# Side-chain replacements in an antibody Fv designed against SecB

The target was preprotein translocase subunit SecB from an unclassified Psychrobacter.

Target sequence: MKHHPIQLKSIQIKKLYLEVFNKSLSDKEDFDVDLQFKIGSKLPEDNKDIIIVNFICNVQKVEGFQIEVNLFGIFEIEGEFPRDKVEHWAHHNAPLILLPYVRENVASLCVRSDLDFHLPLIEVPTFRYEK

Starting Fv, numbered sequentially along each chain: VH: EVQLVESGGGLVQPGGSLRLSCAASGFTYSYGPIHWVRQAPGKGLEWVAVISTISGQTAYADSVKGRFTISADTSKNTAYLQMNSLRAEDTAVYYCARASLEGGKLYEYWGQGTLVTVSS VL: DIQMTQSPSSLSASVGDRVTITCRASQDIDNRLAWYQQKPGKAPKLLIYSASTLASGVPSRFSGSGSGTDFTLTISSLQPEDFATYYCQQQYSYPRTFGQGTKVEIK

A model of the two together, with the target as the first chain:
Amino acid sequence: MKHHPIQLKSIQIKKLYLEVFNKSLSDKEDFDVDLQFKIGSKLPEDNKDIIIVNFICNVQKVEGFQIEVNLFGIFEIEGEFPRDKVEHWAHHNAPLILLPYVRENVASLCVRSDLDFHLPLIEVPTFRYEK
Amino acid sequence: EVQLVESGGGLVQPGGSLRLSCAASGFTYSYGPIHWVRQAPGKGLEWVAVISTISGQTAYADSVKGRFTISADTSKNTAYLQMNSLRAEDTAVYYCARASLEGGKLYEYWGQGTLVTVSS
Amino acid sequence: DIQMTQSPSSLSASVGDRVTITCRASQDIDNRLAWYQQKPGKAPKLLIYSASTLASGVPSRFSGSGSGTDFTLTISSLQPEDFATYYCQQQYSYPRTFGQGTKVEIK
Repeated sequence: MKHHPIQLKSIQIKKLYLEVFNKSLSDKEDFDVDLQFKIGSKLPEDNKDIIIVNFICNVQKVEGFQIEVNLFGIFEIEGEFPRDKVEHWAHHNAPLILLPYVRENVASLCVRSDLDFHLPLIEVPTFRYEK
Repeated sequence: EVQLVESGGGLVQPGGSLRLSCAASGFTYSYGPIHWVRQAPGKGLEWVAVISTISGQTAYADSVKGRFTISADTSKNTAYLQMNSLRAEDTAVYYCARASLEGGKLYEYWGQGTLVTVSS
Repeated sequence: DIQMTQSPSSLSASVGDRVTITCRASQDIDNRLAWYQQKPGKAPKLLIYSASTLASGVPSRFSGSGSGTDFTLTISSLQPEDFATYYCQQQYSYPRTFGQGTKVEIK
């Protein structure tokens, strides 16, 4: 098994939030559901081998429910990796690594509240950045 | 900054076809319903169609069922309205619209519209 | 389909007037009603959703009330920029449907 030069060291949950306002709006039609991801990154000045990536997921339905999953991954550069590519990797590749953890937390919150919602499967280009 | 821009409008003969596009910019990883709404000259608003960019489900106004097809390409952040078997009564400005919830507040974005004229 | 009936179809008012527009649904739609403002040559602008919740950036002189089948949009003190056409829309089911519109004109 050949390891990637950047490895996931830990995942830390900053916020898990669920509020249900009206359970009768848990119908299976997703027309009015809003899904938003926010991605941020930080390279600590005191350790340039560390990459911190924040992934925030919000799922909302007007007058139905609100979900927020806010977590971050701590990655370490353990092998050779072009340093001028680190920020791009943090915004385009790291979110794909963190997404299964976000998906699991959304699913867990939904099960606990009997909400029939699932994050869709996302094609890799979905995380592309528009300037 | 979020913007919606419609395109693809023009003059077409009855029975013809036209494809409208709704290109969104300023959305970063945001998904939700995209609507088409039309307005005939001097008339009121008429809702036309919706697609969920989460589930891919669609719905249509009775006046366009079987003739219009809404679709989306989430990689381009663009929705489409394929209009077939066009009639004179389809003449209208076509708007696309999208809602977004942020911090519990509803934001609704509209394009400026694209004119479709169905005439001999 | 749910039919939406607005009243009046037009009205004339002066700056500072209190303006009331009504909208009636053909069936119970809970609070699933939106109000839109449209100026000539412009796209509609959302004013109110869920019958009474102001959309972001909408002045507090606009208010909505009602539930079930009868709904009201009120402008407490009409301003020059409020001369426009107003539409209600039910958001209870698909297909969505609009009222016929109410044109508010300067007196």

All structures were predicted, and effects on binding were computed from them rather than measured.

## Trial 1: VH S52Y

Relative to the starting sequence, VH S52Y gave much weaker predicted binding. The serine had rested against target F31, whereas the variant could not be placed reliably, perhaps because tyrosine crowded that ring. The starting Fv remained the parent sequence, which changed only when a trial improved on it.

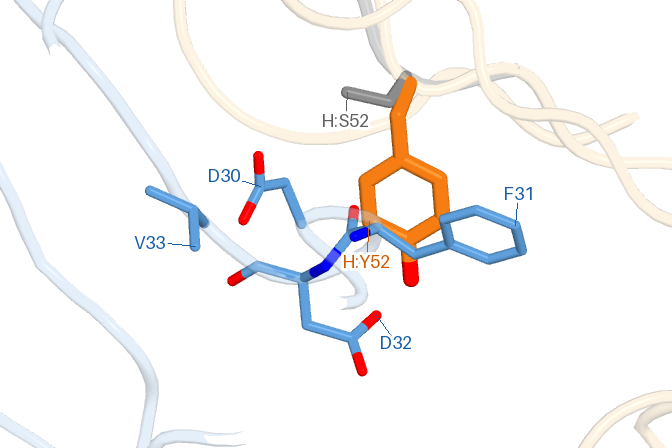
VH S52Y overlaid on the parent pose beside target D30, F31, D32 and V33, with the old side chain gray, the new one orange and target residues blue. Throughout, dashed lines are the polar contacts of just the one model drawn; the text counts only contacts that most of the models share.

## Trial 2: VH Y31E

Bearing VH Y31E, the Fv was predicted to bind far less strongly. The tyrosine had covered target L35 and F37 and paired its backbone with L35. No dependable binding mode remained, suggesting that a carboxylate suited this hydrophobic patch poorly.

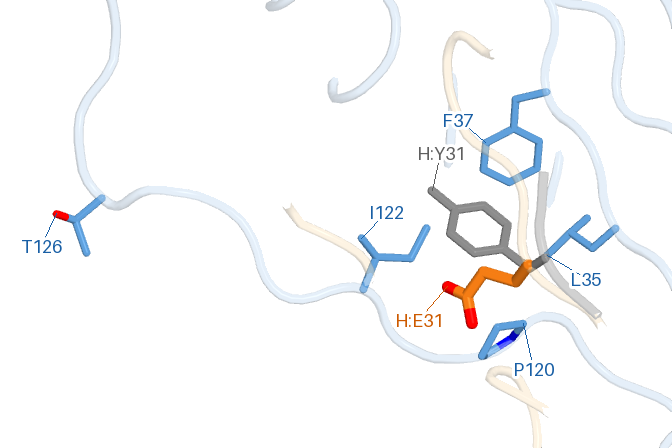
VH Y31E near target L35, F37 and P120.

## Trial 3: VH S30N

The VH S30N form gripped the target far less tightly in the model. Serine had only grazed target L35 and Q36, yet asparagine left the complex poorly defined. Such marginal contacts did not explain the loss.

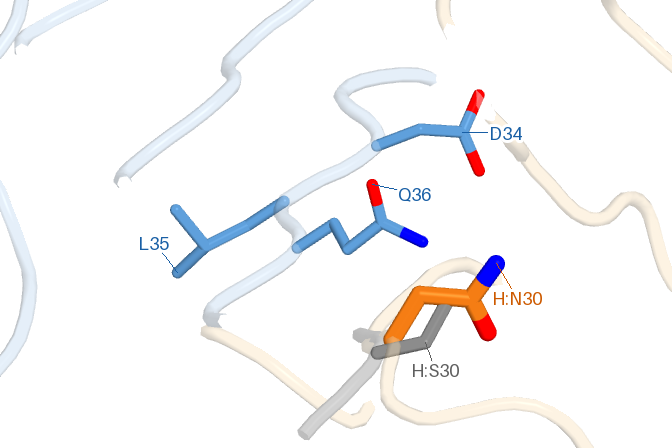
VH S30N beside target D34, L35 and Q36.

## Trial 4: VH Y107Q + VL Y94R

The CDR-H3 and CDR-L3 replacements VH Y107Q + VL Y94R greatly weakened predicted binding. VH Y107 had made no persistent target contact, while VL Y94 had lain against target F31 and hydrogen-bonded to D32. The variant's placement was uncertain, and this trial alone could not apportion the loss.

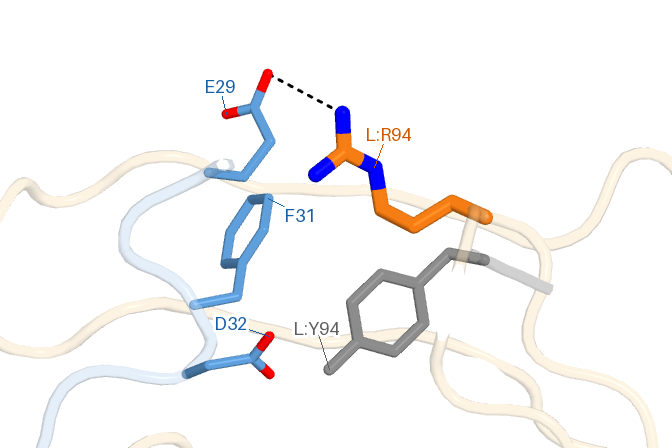
VL Y94R with target E29, F31 and D32.

## Trial 5: VH P33L + VL R32W

Under VH P33L + VL R32W, predicted affinity fell sharply. The proline had contacted target F31, and the arginine target L25. No reliable complex emerged; either bulkier side chain might have disturbed the fit.

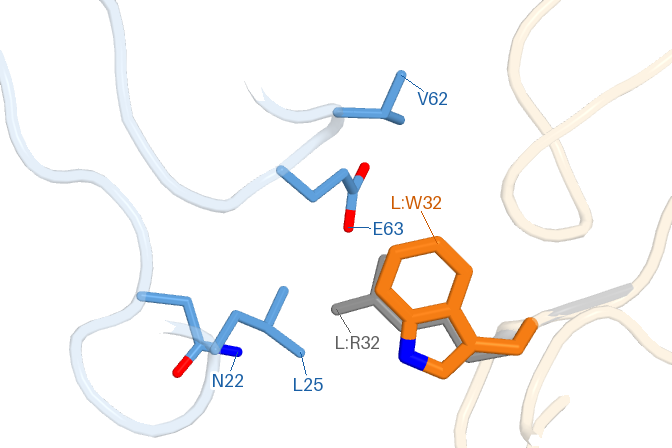
VL R32W overlaid on the parent pose near target L25, V62 and E63.

## Trial 6: VL Y94K

Against the parent sequence, VL Y94K was computed to be weaker. Lysine still touched target F31 and replaced the hydrogen bond to D32 with a salt bridge, while VL R32 gained contact with target E63. The charge pair apparently did not compensate for losing the aromatic ring.

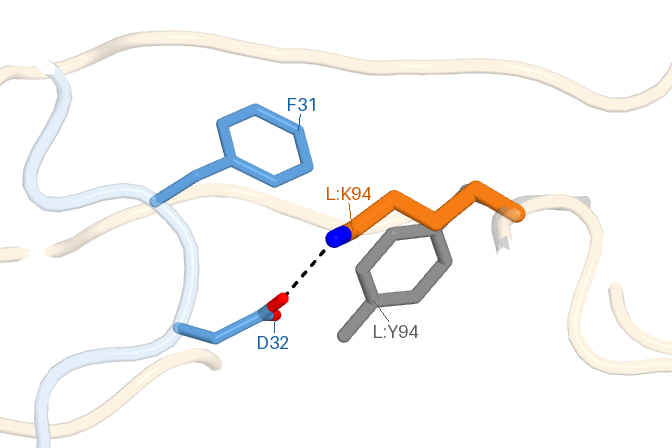
VL Y94K beside target F31 and D32, with the parent overlaid on the new pose.

## Trial 7: VH Y29T

With VH Y29T, the Fv was expected to bind less strongly. Tyrosine had reached across target F37, I39, T126, F127 and R128 and hydrogen-bonded to the F127 backbone. Threonine kept only the packing and backbone pairing with F37, so its shorter reach probably explained the decline.

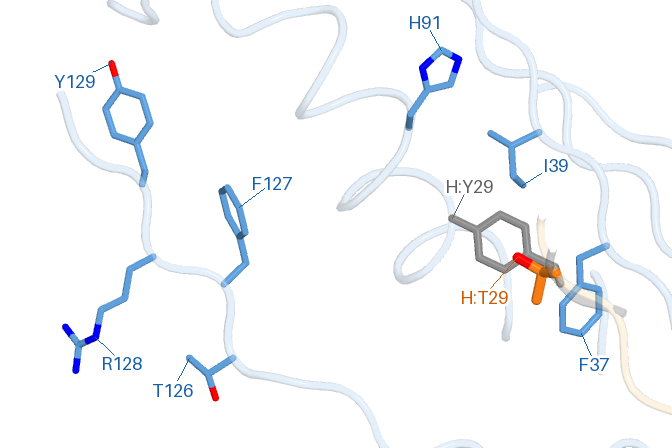
VH Y29T among target F37, I39, T126, F127 and R128.

## Trial 8: VH G26N + VH S30I

The VH G26N + VH S30I form had a much looser predicted grip. Glycine had lacked a stable target contact, serine had only brushed target L35 and Q36, and the variant had no well-defined pose. Together with trial 3, this suggested that VH position 30 needed to stay small, although G26N could have contributed.

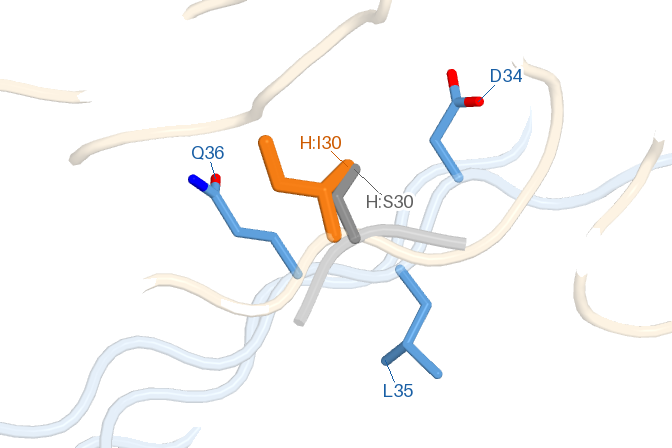
VH S30I beside target D34, L35 and Q36.

## Trial 9: VL Y94R

The CDR-L3 replacement VL Y94R alone greatly weakened modelled binding. Arginine kept contact with target F31 and formed salt bridges with E29 and D32, while VH L101 lost target Q60. As with lysine, charge seemed a poor substitute for tyrosine's ring, and this replacement could have sufficed for the loss in trial 4.

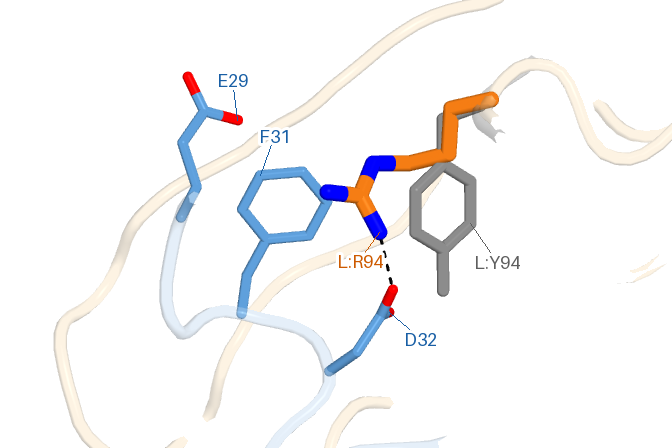
VL Y94R near target E29, F31 and D32, with the parent overlaid on the new pose.

## Trial 10: VH Q57R + VH A59V

Under VH Q57R + VH A59V, computed affinity dropped steeply. Both positions still met target F31, but glutamine's hydrogen bond to the target D30 backbone disappeared with nothing in its place. The contacts did not clearly account for so large a drop.

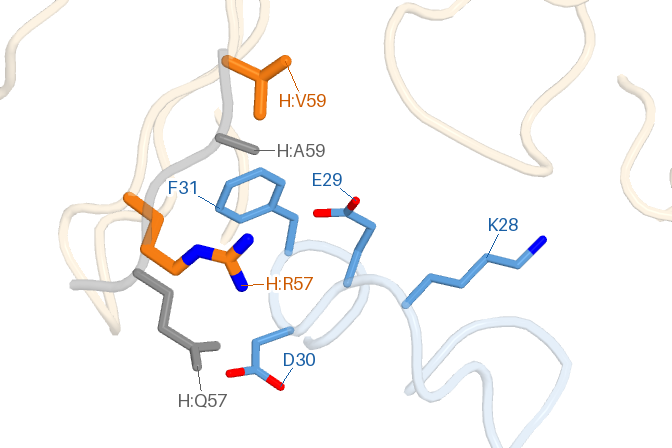
VH Q57R + VH A59V alongside target K28, E29, D30 and F31.

## Trial 11: VH Q57K

Compared with the parent sequence, VH Q57K was predicted to be stronger, and it was carried forward. Lysine stayed against target F31 and exchanged the D30 hydrogen bond for a salt bridge with E29, plausibly suiting this acidic loop. Elsewhere, VL Y92 gained a backbone hydrogen bond to target K28, and VH Y29 released target F127 and R128.

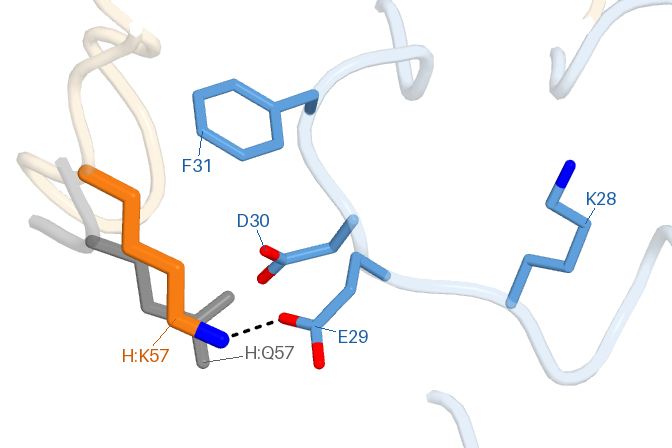
VH Q57K alongside target K28, E29, D30 and F31.

## Trial 12: VH L101I + VL Y49E

The VH L101I + VL Y49E form held the target more tightly in the model, and both replacements entered the parent sequence. Isoleucine retained target D34, N58 and V59, left Q60, and added L35 and Q36. In the VL framework, glutamate gave up tyrosine's contact with target V62 and found no lasting partner. VH Y29 gained a backbone hydrogen bond to target Q36, and VL Y94 settled against target D32. Closer packing along the target strand may have helped, but this trial did not separate the replacements.

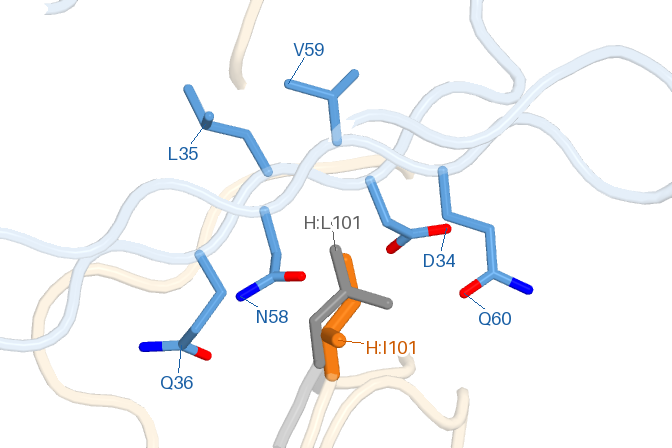
VH L101I amid target D34, L35, Q36, N58, V59 and Q60.

## Trial 13: VH Y31R + VH G104V

The CDR-H1 and CDR-H3 replacements VH Y31R + VH G104V weakened predicted binding. Arginine preserved packing and backbone pairing with target L35 but lost F37, and valine lacked glycine's backbone hydrogen bond to target Q66. VH Y29 shifted from target I39 to I122, while target Q36 traded a hydrogen bond with VH T28 for one with VH S100. Losing either the aromatic ring or glycine's flexibility could have been responsible.

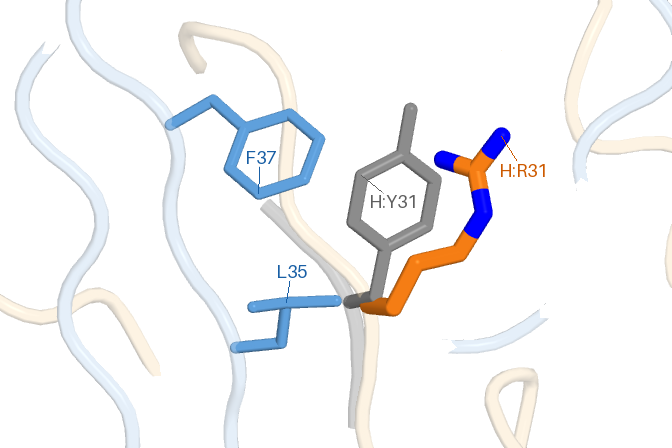
VH Y31R beside target L35 and F37.

## Trial 14: VH S52M + VH K105G

Under VH S52M + VH K105G, expected affinity fell sharply. Serine had adjoined target F31, lysine had only skimmed target Q60, and the variant could not be positioned with confidence. Crowding at VH position 52 would agree with trial 1, though K105G was not tested alone.

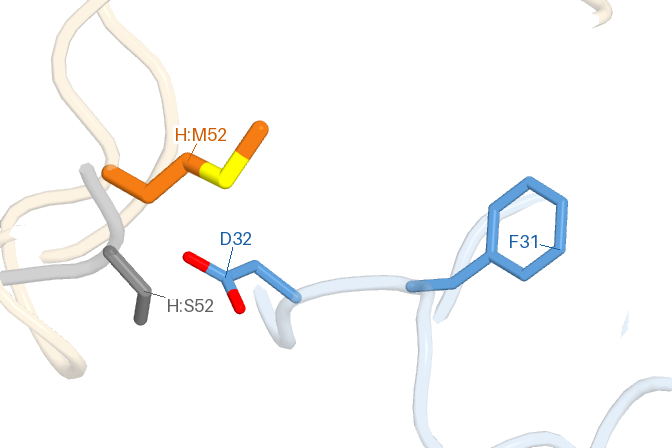
VH S52M near target F31 and D32.

## Trial 15: VH I101L

Set against the parent sequence, VH I101L was about equivalent in predicted binding and was not adopted. Leucine kept isoleucine's partners and added target Q60 and a backbone hydrogen bond to Q36, while VH T28, Y29 and S30 lost their hydrogen bonds to Q36. Because this reversion retained VL E49, the gain in trial 12 probably owed more to VL Y49E, for reasons the contacts left unclear.

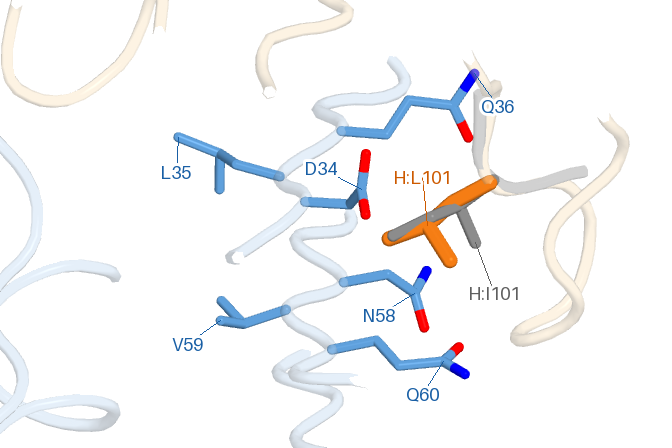
VH I101L amid target D34, L35, Q36, N58, V59 and Q60.

## Trial 16: VH K57N + VH L106F

Bearing VH K57N + VH L106F, the Fv was modelled to bind far less strongly. Asparagine touched target F31, as had lysine, whose E29 salt bridge was already absent in this parent. Phenylalanine kept leucine's contact with target D34 and added Q60. Target Q36 lost backbone hydrogen bonds from VH T28 and Y29 but gained one from VH I101 and packing from VH S30; VH I54 left target D34. The loops may have fitted the strand less well, through either replacement.

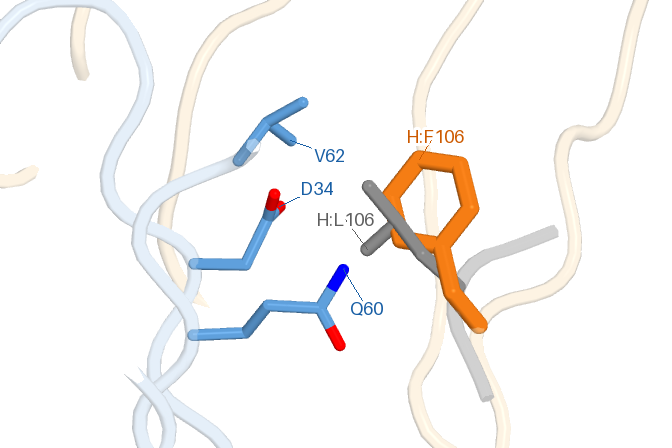
VH L106F near target D34, Q60 and V62.

## The best design and what the predictions favored

The best design carried VH Q57K + VH L101I + VL Y49E. Its interface was confidently modelled, and its predicted binding was far stronger than at the start.

Final Fv: VH: EVQLVESGGGLVQPGGSLRLSCAASGFTYSYGPIHWVRQAPGKGLEWVAVISTISGKTAYADSVKGRFTISADTSKNTAYLQMNSLRAEDTAVYYCARASIEGGKLYEYWGQGTLVTVSS VL: DIQMTQSPSSLSASVGDRVTITCRASQDIDNRLAWYQQKPGKAPKLLIESASTLASGVPSRFSGSGSGTDFTLTISSLQPEDFATYYCQQQYSYPRTFGQGTKVEIK

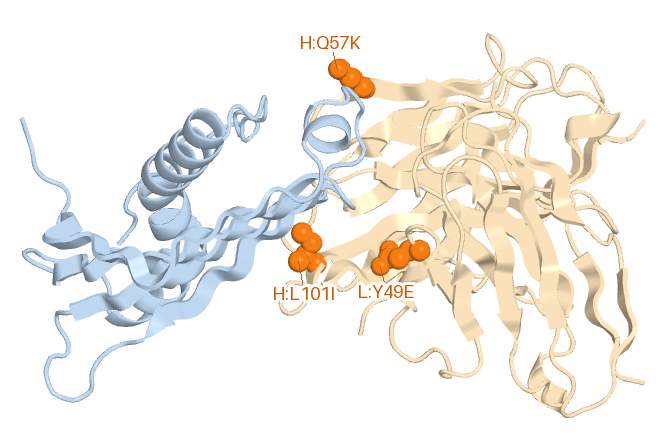
The final complex, with the target pale blue, the Fv pale orange and the replaced side chains as orange spheres.

Along the target's L35–F37 strand, the predictions favored backbone pairing with CDR-H1, tyrosines at VH 29 and 31 to cover the hydrophobic surface, and serine at VH 30. Either isoleucine or leucine served at VH 101. Around target F31 and its acidic neighbors, they favored a small serine at VH 52, lysine at VH 57 and tyrosine at VL 94. VL R96, salt-bridged to target D32, and VL N31 and S50, hydrogen-bonded to target E63, also supported the interface but were never varied. Glutamate at VL 49 appeared helpful despite lacking a steady contact.

The predictions argued against enlarging VH 30 or 52, shortening VH Y29, or exchanging VH Y31 or VL Y94 for charged residues, even where a salt bridge formed.